# Substitutions in a nanobody against a fibronectin type-III domain

A glutamate on one β-strand of the target, a fibronectin type-III domain-containing protein from Euteleosteomorpha, stood out at the binding site, where side chains from both CDR1 and CDR2 of the starting nanobody converged on it. All structures and binding outcomes described here were computed, and none was measured in an experiment.

Target sequence: MTTLNVKWEPADGKVKEYKVFYVPAADGAAEAMETVAATATTTVLNGLLPDTLYTVSLVPVYEVGDGQKQSENGKTSKTG

Starting nanobody: EVQLVESGGGLVQAGGSLRLSCVASGINVRNNNLAWYRQPPGNERDWVATIHSRLVLEADSVKGRFTVSRDNAKNTLYLQMNSLEPEDTATYYCWDHNNKIWGQGTLVTVSS

Predicted structure:
Amino acid sequence: MTTLNVKWEPADGKVKEYKVFYVPAADGAAEAMETVAATATTTVLNGLLPDTLYTVSLVPVYEVGDGQKQSENGKTSKTG
Amino acid sequence: EVQLVESGGGLVQAGGSLRLSCVASGINVRNNNLAWYRQPPGNERDWVATIHSRLVLEADSVKGRFTVSRDNAKNTLYLQMNSLEPEDTATYYCWDHNNKIWGQGTLVTVSS
Repeated sequence: MTTLNVKWEPADGKVKEYKVFYVPAADGAAEAMETVAATATTTVLNGLLPDTLYTVSLVPVYEVGDGQKQSENGKTSKTG
Repeated sequence: EVQLVESGGGLVQAGGSLRLSCVASGINVRNNNLAWYRQPPGNERDWVATIHSRLVLEADSVKGRFTVSRDNAKNTLYLQMNSLEPEDTATYYCWDHNNKIWGQGTLVTVSS
């Protein structure tokens, strides 16, 4: 199992928390989600399949609702 | 025409640092989905990190040691590599996903 490191610039405004979504890009599987503190600008996604392309999305959460989603692809390392 | 030109590679001792540059032309680094890859000798090209908008993703193998950034005014993508290890020895390539274009690569050799 492998990991991905996610970093982001703080979103504008008063963020309550961030939602981080991730899913293998090819399979149409249900997205997994982590919530991280408003002060965070990084997190590590654990337990990922090796050598696999993931779509990772970041959503800032405000008191009034979710902000704009930003998504990107990253590929986990191979074993060996 | 889109071009990416890497530089900054060289020989460095384990534990050392290097900063790689990728100067772009024909695109704006602010807008494009850009990445660093590396190809260790005799191996496949491996993804290192991607930057797009405000989001950065990094491979597990470089967690906490490498930082990708960009300078929009100089139209340049950077890879700051710290705490280098011999397994980081590779040719490092800049990749523009939007145009499917590689740079020529810059060699990094980390000695023990």

Residues are numbered sequentially along each chain, not by an antibody scheme. The glutamate was target Glu72, which hydrogen-bonded to binder Asn33 and packed against binder Thr50, His52, Leu55 and Leu57. Binder Arg54, Val56 and Glu58 made backbone hydrogen bonds with target Glu9, Lys7 and Asn5, respectively, much as neighboring strands pair in a sheet. The nanobody framework contributed further contacts.

Each step was compared with the incumbent, the best design up to that point. Substitutions always refer to the binder.

## 1. L55Q

L55Q, in CDR2, was predicted to impair binding severely. Leu55 had packed against target Ser71 and Glu72, whereas the glutamine variant could not be placed reliably on the target. A polar amide may have been a poor replacement for that nonpolar surface. The starting design remained the incumbent.

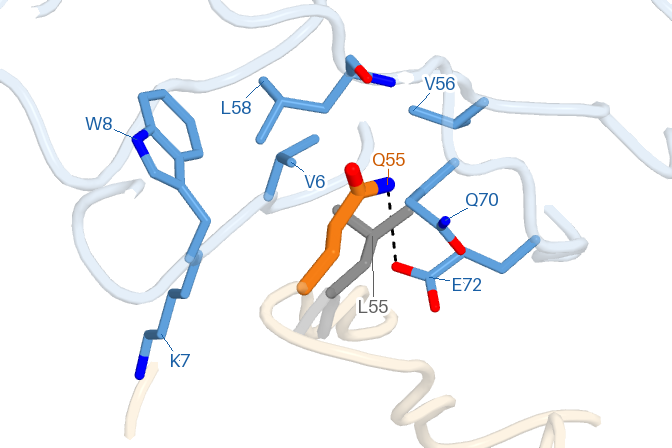
L55Q near target Val6, Trp8, Leu58 and Glu72, with the old side chain in gray, the new one in orange and target residues in blue. Dashes in these pictures mark polar contacts in a single prediction; the description keeps to bonds found in a majority of the models.

## 2. T50Q

T50Q, also in CDR2, ranked far lower and was discarded. The short, branched threonine had rested against target Glu72. No dependable pose emerged with glutamine, whose longer side chain may have been hard to accommodate there.

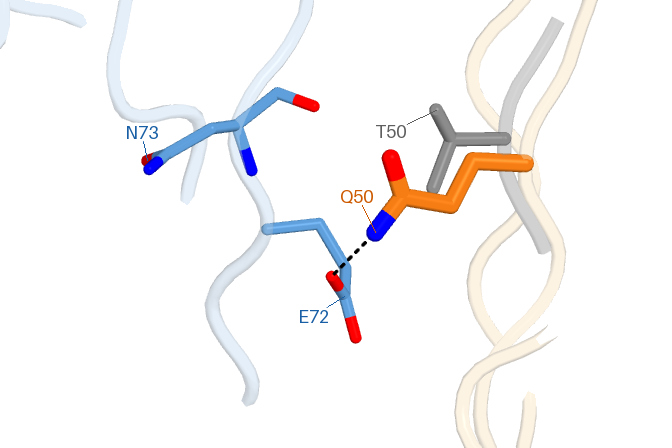
T50Q beside target Glu72 and Asn73.

## 3. I51L and R54V

The CDR2 pair I51L and R54V was computed to be strongly unfavorable and was not kept. Ile51 had made no consistent target contact. Arg54, besides pairing with and packing against target Glu9, had hydrogen-bonded to the Pro10 backbone and formed a salt bridge with Asp12. Valine lacks the reach and charge for those polar side-chain interactions, but the variant's position was uncertain and the two effects could not be separated.

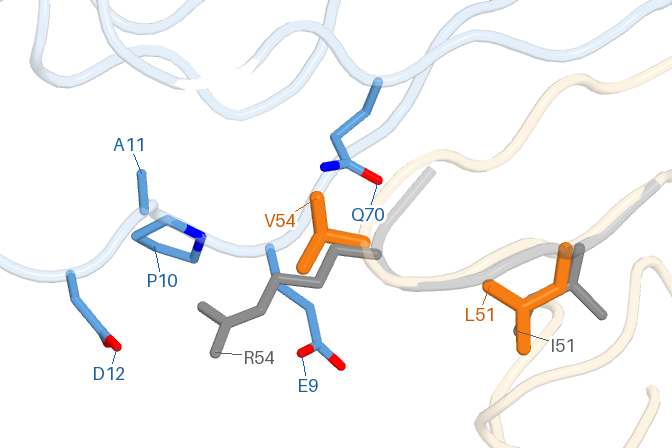
R54V and I51L, with target Glu9, Pro10 and Asp12.

## 4. L55P and E58R

Together, L55P and E58R in CDR2 were predicted to weaken binding greatly. Glu58 had hydrogen-bonded to target Asn5 and formed a salt bridge with Lys7, so arginine would bring like charges together. Proline could have distorted the backbone where Leu55 had met target Ser71 and Glu72. Either could explain why no convincing complex was obtained, and both were dropped.

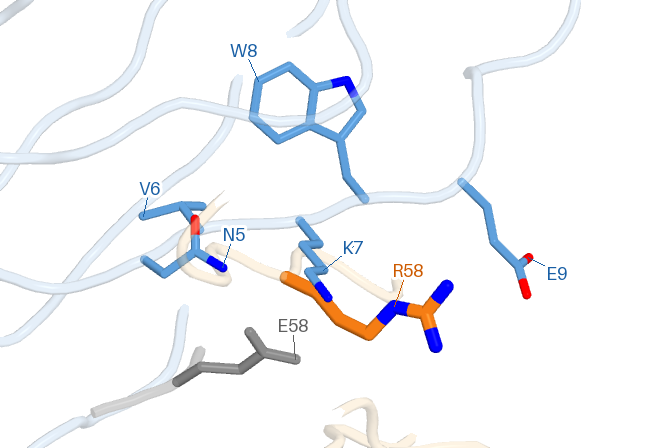
E58R near target Asn5 and Lys7, with the variant superimposed on the earlier design's pose.

## 5. T50I and L55V

The variant carrying T50I and L55V ranked far below the incumbent and was rejected. Both original residues had packed against target Glu72, and the new contacts could not be determined. Isoleucine added bulk and removed a hydroxyl, while valine shortened the reach of position 55. Hydrophobic character at both positions was apparently not sufficient.

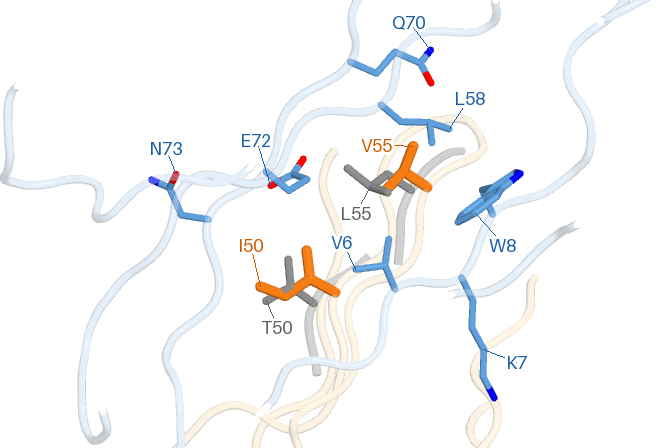
L55V and T50I, with target Val6, Leu58, Glu72 and Asn73.

## 6. N33Y and R54K

Combining N33Y in CDR1 with R54K in CDR2 was predicted to impair binding. Tyr33 traded the asparagine's hydrogen bond to target Glu72 for packing against it and a hydrogen bond to the Asn73 backbone. Lys54 preserved the contacts with target Glu9 and Asp12 but lost the bond to the Pro10 backbone, consistent with an amine offering fewer bonding directions than a guanidinium group. Either loss may have mattered, and the incumbent stood.

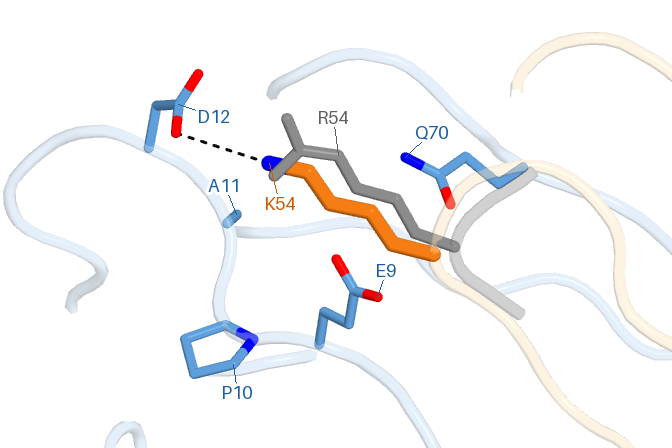
R54K beside target Glu9, Pro10 and Asp12.

## 7. L55F

L55F ranked lower and was set aside. Leucine's packing against target Ser71 and Glu72 gave way to an uncertain pose. The penalty was milder than with glutamine, suggesting that a nonpolar side chain was preferable here but that its shape also mattered.

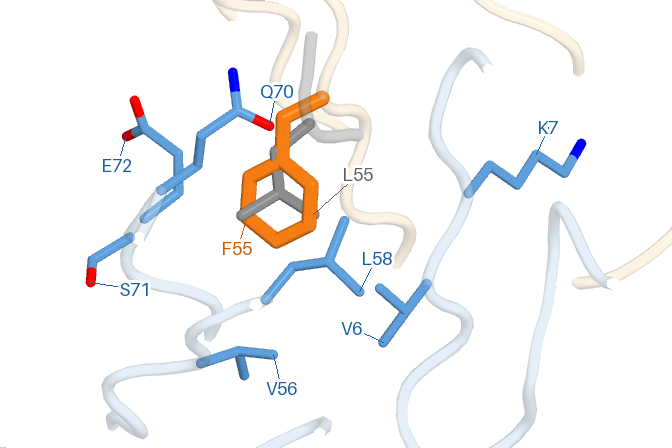
L55F among target Val6, Leu58, Ser71 and Glu72.

## 8. L57F

L57F, in CDR2, was computed to be highly unfavorable. Leu57 had packed against target Val6, Val56, Glu72 and Asn73, spanning several strands. The phenylalanine variant had no well-defined placement, possibly because a rigid ring fitted poorly among these residues. Leucine was retained.

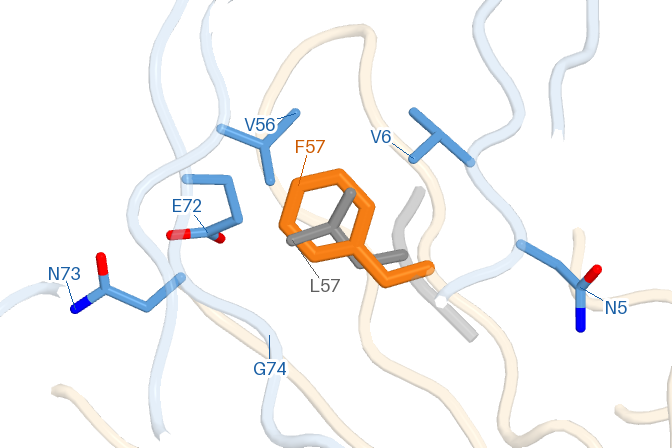
L57F among target Val6, Val56, Glu72 and Asn73.

## 9. V56I

V56I, in CDR2, was predicted to improve binding. Like valine, isoleucine paired with the backbone of target Lys7 and packed against that residue, so the contacts did not explain the gain. Both side chains are β-branched and suit an extended strand, and the extra carbon may have covered more of the lysine. This variant became the incumbent.

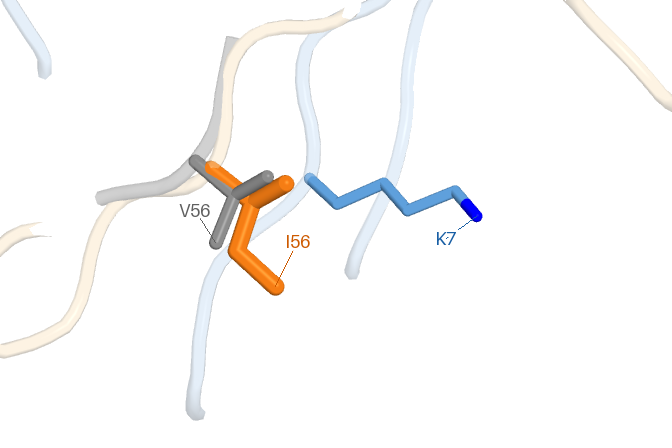
V56I beside target Lys7.

## 10. H52D and L57Y

H52D with L57Y, both in CDR2, was predicted to weaken binding sharply, and the incumbent was unchanged. In that design, His52 packed against and hydrogen-bonded to target Glu72, which aspartate would tend to repel. Tyrosine again put a ring where Leu57 had met target Val6 and Val56. Without a trustworthy pose, both explanations remained conjectural.

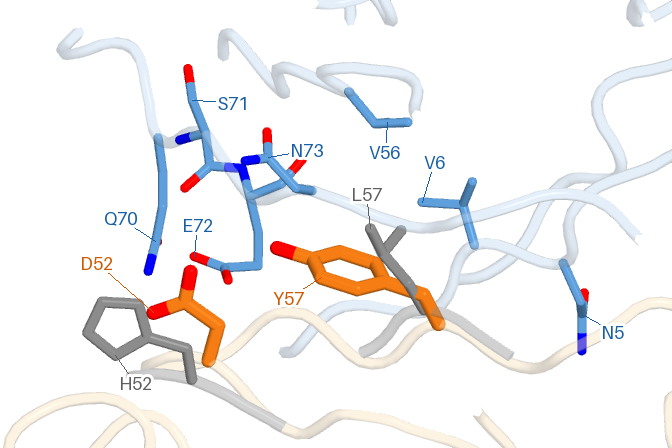
L57Y and H52D near target Val6, Val56 and Glu72, with the variant superimposed on the earlier design's pose.

## 11. N33L and I56M

N33L and I56M together ranked much lower, and neither was adopted. Leu33 could not reproduce the hydrogen bond to target Glu72 and only grazed it, and binder His52 also lost its bond to that glutamate. Met56 kept the Lys7 contacts, added packing against target Trp8 and made a backbone hydrogen bond to Glu72. The lost polar bonds may have outweighed these additions, although the unbranched methionine could itself have been costly.

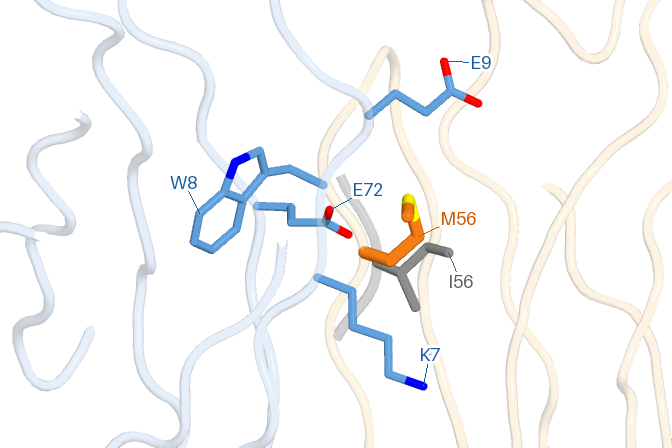
I56M with target Lys7, Trp8 and Glu72.

## 12. H52F and S53G

The CDR2 substitutions H52F and S53G were computed to be unfavorable as a pair. Phe52 still packed against target Glu72, but its ring could not donate a hydrogen bond, and the bond now involved the backbone. Gly53 lost the serine's hydrogen bond to target Gln70 and scarcely contacted it. Fewer polar side-chain interactions or a more flexible loop might account for the result. Neither change was carried forward.

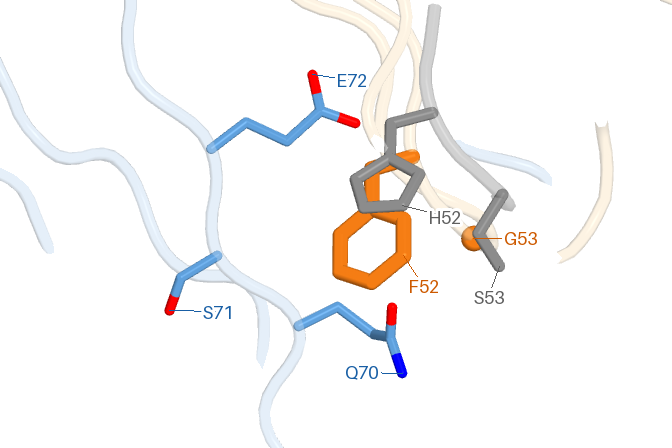
H52F and S53G near target Gln70, Ser71 and Glu72.

## 13. E58D

E58D was predicted to impair binding substantially and was rejected. Aspartate kept the backbone pairing and packing with target Asn5 and the salt bridge with Lys7, but no longer packed against the lysine. Elsewhere, binder Arg54 gained a salt bridge with target Glu9. The penalty was large for so modest a change in contacts, but it suggested that glutamate's length mattered even when the charge was preserved.

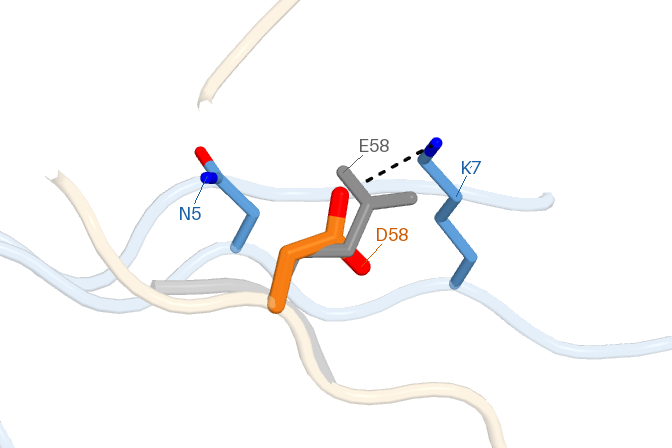
E58D beside target Asn5 and Lys7.

## 14. N33S and S53H

N33S combined with S53H was predicted to strengthen binding greatly. Ser33 maintained the hydrogen bond to target Glu72 with a smaller side chain, while His53 gave up the bond to target Gln70 and made only marginal contact with it. That bond was therefore apparently dispensable. The contacts offered no clear reason for the gain, and neither substitution was tested alone. Both joined Ile56 in the new incumbent.

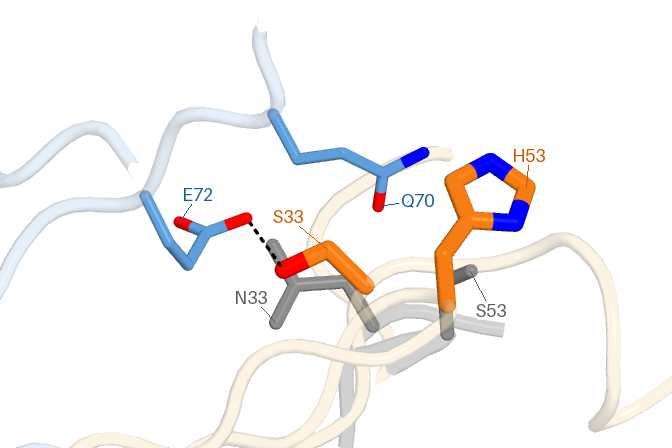
N33S and S53H with target Gln70 and Glu72.

## 15. L55K and L57F

L55K with L57F ranked far lower, leaving the incumbent in place. Both leucines had packed against target Glu72 and its neighbors, and the variant yielded no reliable binding geometry. Lysine might seem a natural partner for the glutamate, but any attraction failed to rescue a design containing Phe57, which had been unfavorable by itself in step 8.

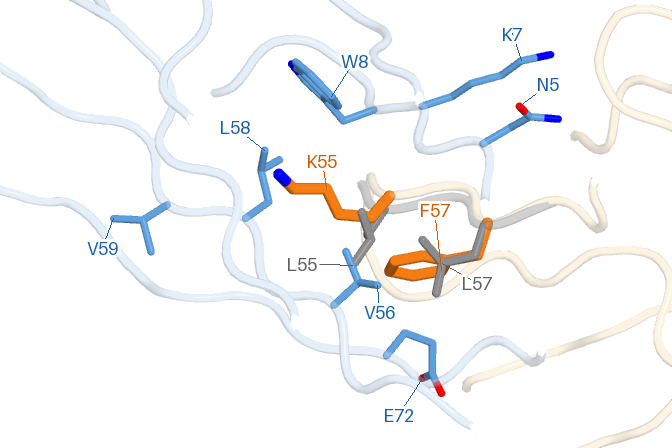
L57F and L55K near target Val56, Leu58 and Glu72, with the variant superimposed on the earlier design's pose.

## 16. L57F

L57F alone, now made in the updated incumbent, was again computed to be strongly unfavorable. Leucine's packing against target Val6, Val56, Glu72 and Asn73 was once more replaced by an unresolved pose. The changes at binder positions 33, 53 and 56 had evidently not made the ring acceptable, and Leu57 stayed.

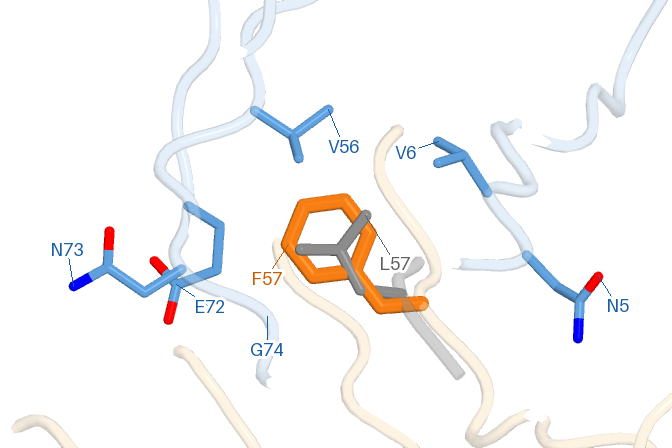
L57F with target Val6, Val56, Glu72 and Asn73.

## 17. H52G and I56T

H52G together with I56T was predicted to improve binding, and both were adopted. Gly52 lost the histidine's hydrogen bond and packing, leaving little contact with target Glu72. Thr56, still β-branched, preserved the pairing and packing with target Lys7.

New contacts appeared nearby: binder Thr50 hydrogen-bonded to the target Asn73 backbone, Arg54 made a backbone hydrogen bond to target Gln70, and Leu55 packed against target Leu58. Removing the histidine ring may have let CDR2 settle closer, although the contribution of each substitution was not isolated.

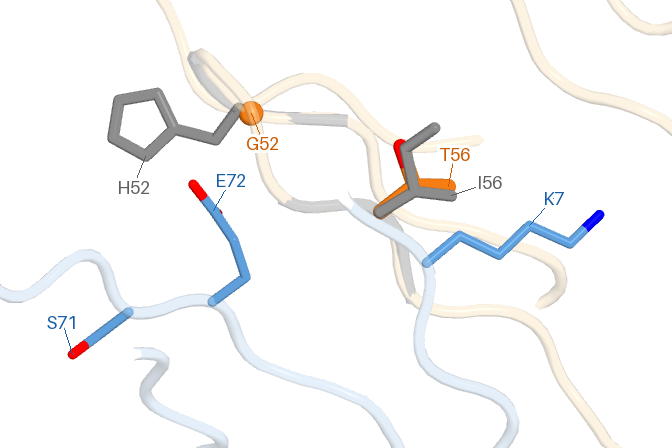
I56T and H52G with target Lys7, Ser71 and Glu72.

## The resulting design

The best design overall came from step 17 and carried N33S, H52G, S53H and V56T relative to the start. It ranked far higher than the starting nanobody, and its interface was predicted with confidence.

Final sequence: EVQLVESGGGLVQAGGSLRLSCVASGINVRNNSLAWYRQPPGNERDWVATIGHRLTLEADSVKGRFTVSRDNAKNTLYLQMNSLEPEDTATYYCWDHNNKIWGQGTLVTVSS

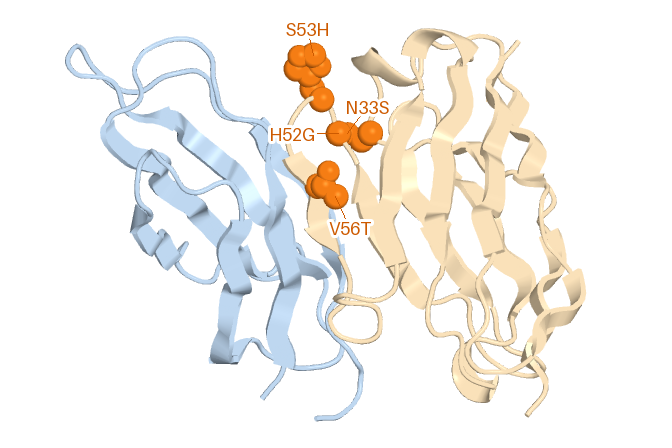
The whole final complex, with the target in pale blue, the binder in pale orange and side chains that differ from the start as orange spheres.

## What the predictions favored

The predictions favored a CDR2 paired along target Asn5, Lys7 and Glu9. At binder position 54, arginine reached target Pro10 and Asp12. At position 56, every incumbent had a β-branched residue against target Lys7. At position 58, glutamate supplied both charge and reach toward that lysine.

Leucine was preferred at binder position 55, against target Leu58, Ser71 and Glu72, and at position 57, against target Val6, Val56, Glu72 and Asn73. Around Glu72, the best design used small residues: a hydrogen-bonding serine at binder position 33, threonine at 50 and glycine at 52. The evidence for Ser33 and Gly52, as for His53 and Thr56, came only from paired substitutions.

The framework contacts were never varied. In the final model, binder Trp47 packed against target Leu4, Gly74 and Lys75, binder Glu44 formed a salt bridge with target Lys78, and binder Lys63 packed against target Asn5.

The clearest changes to avoid were phenylalanine at binder position 55 or 57, glutamine at 50 or 55, and the shorter acid at 58. Variants with bulky residues at 33, replacements for Arg54, aspartate at 52 or arginine at 58 also ranked lower, though each contained a second substitution.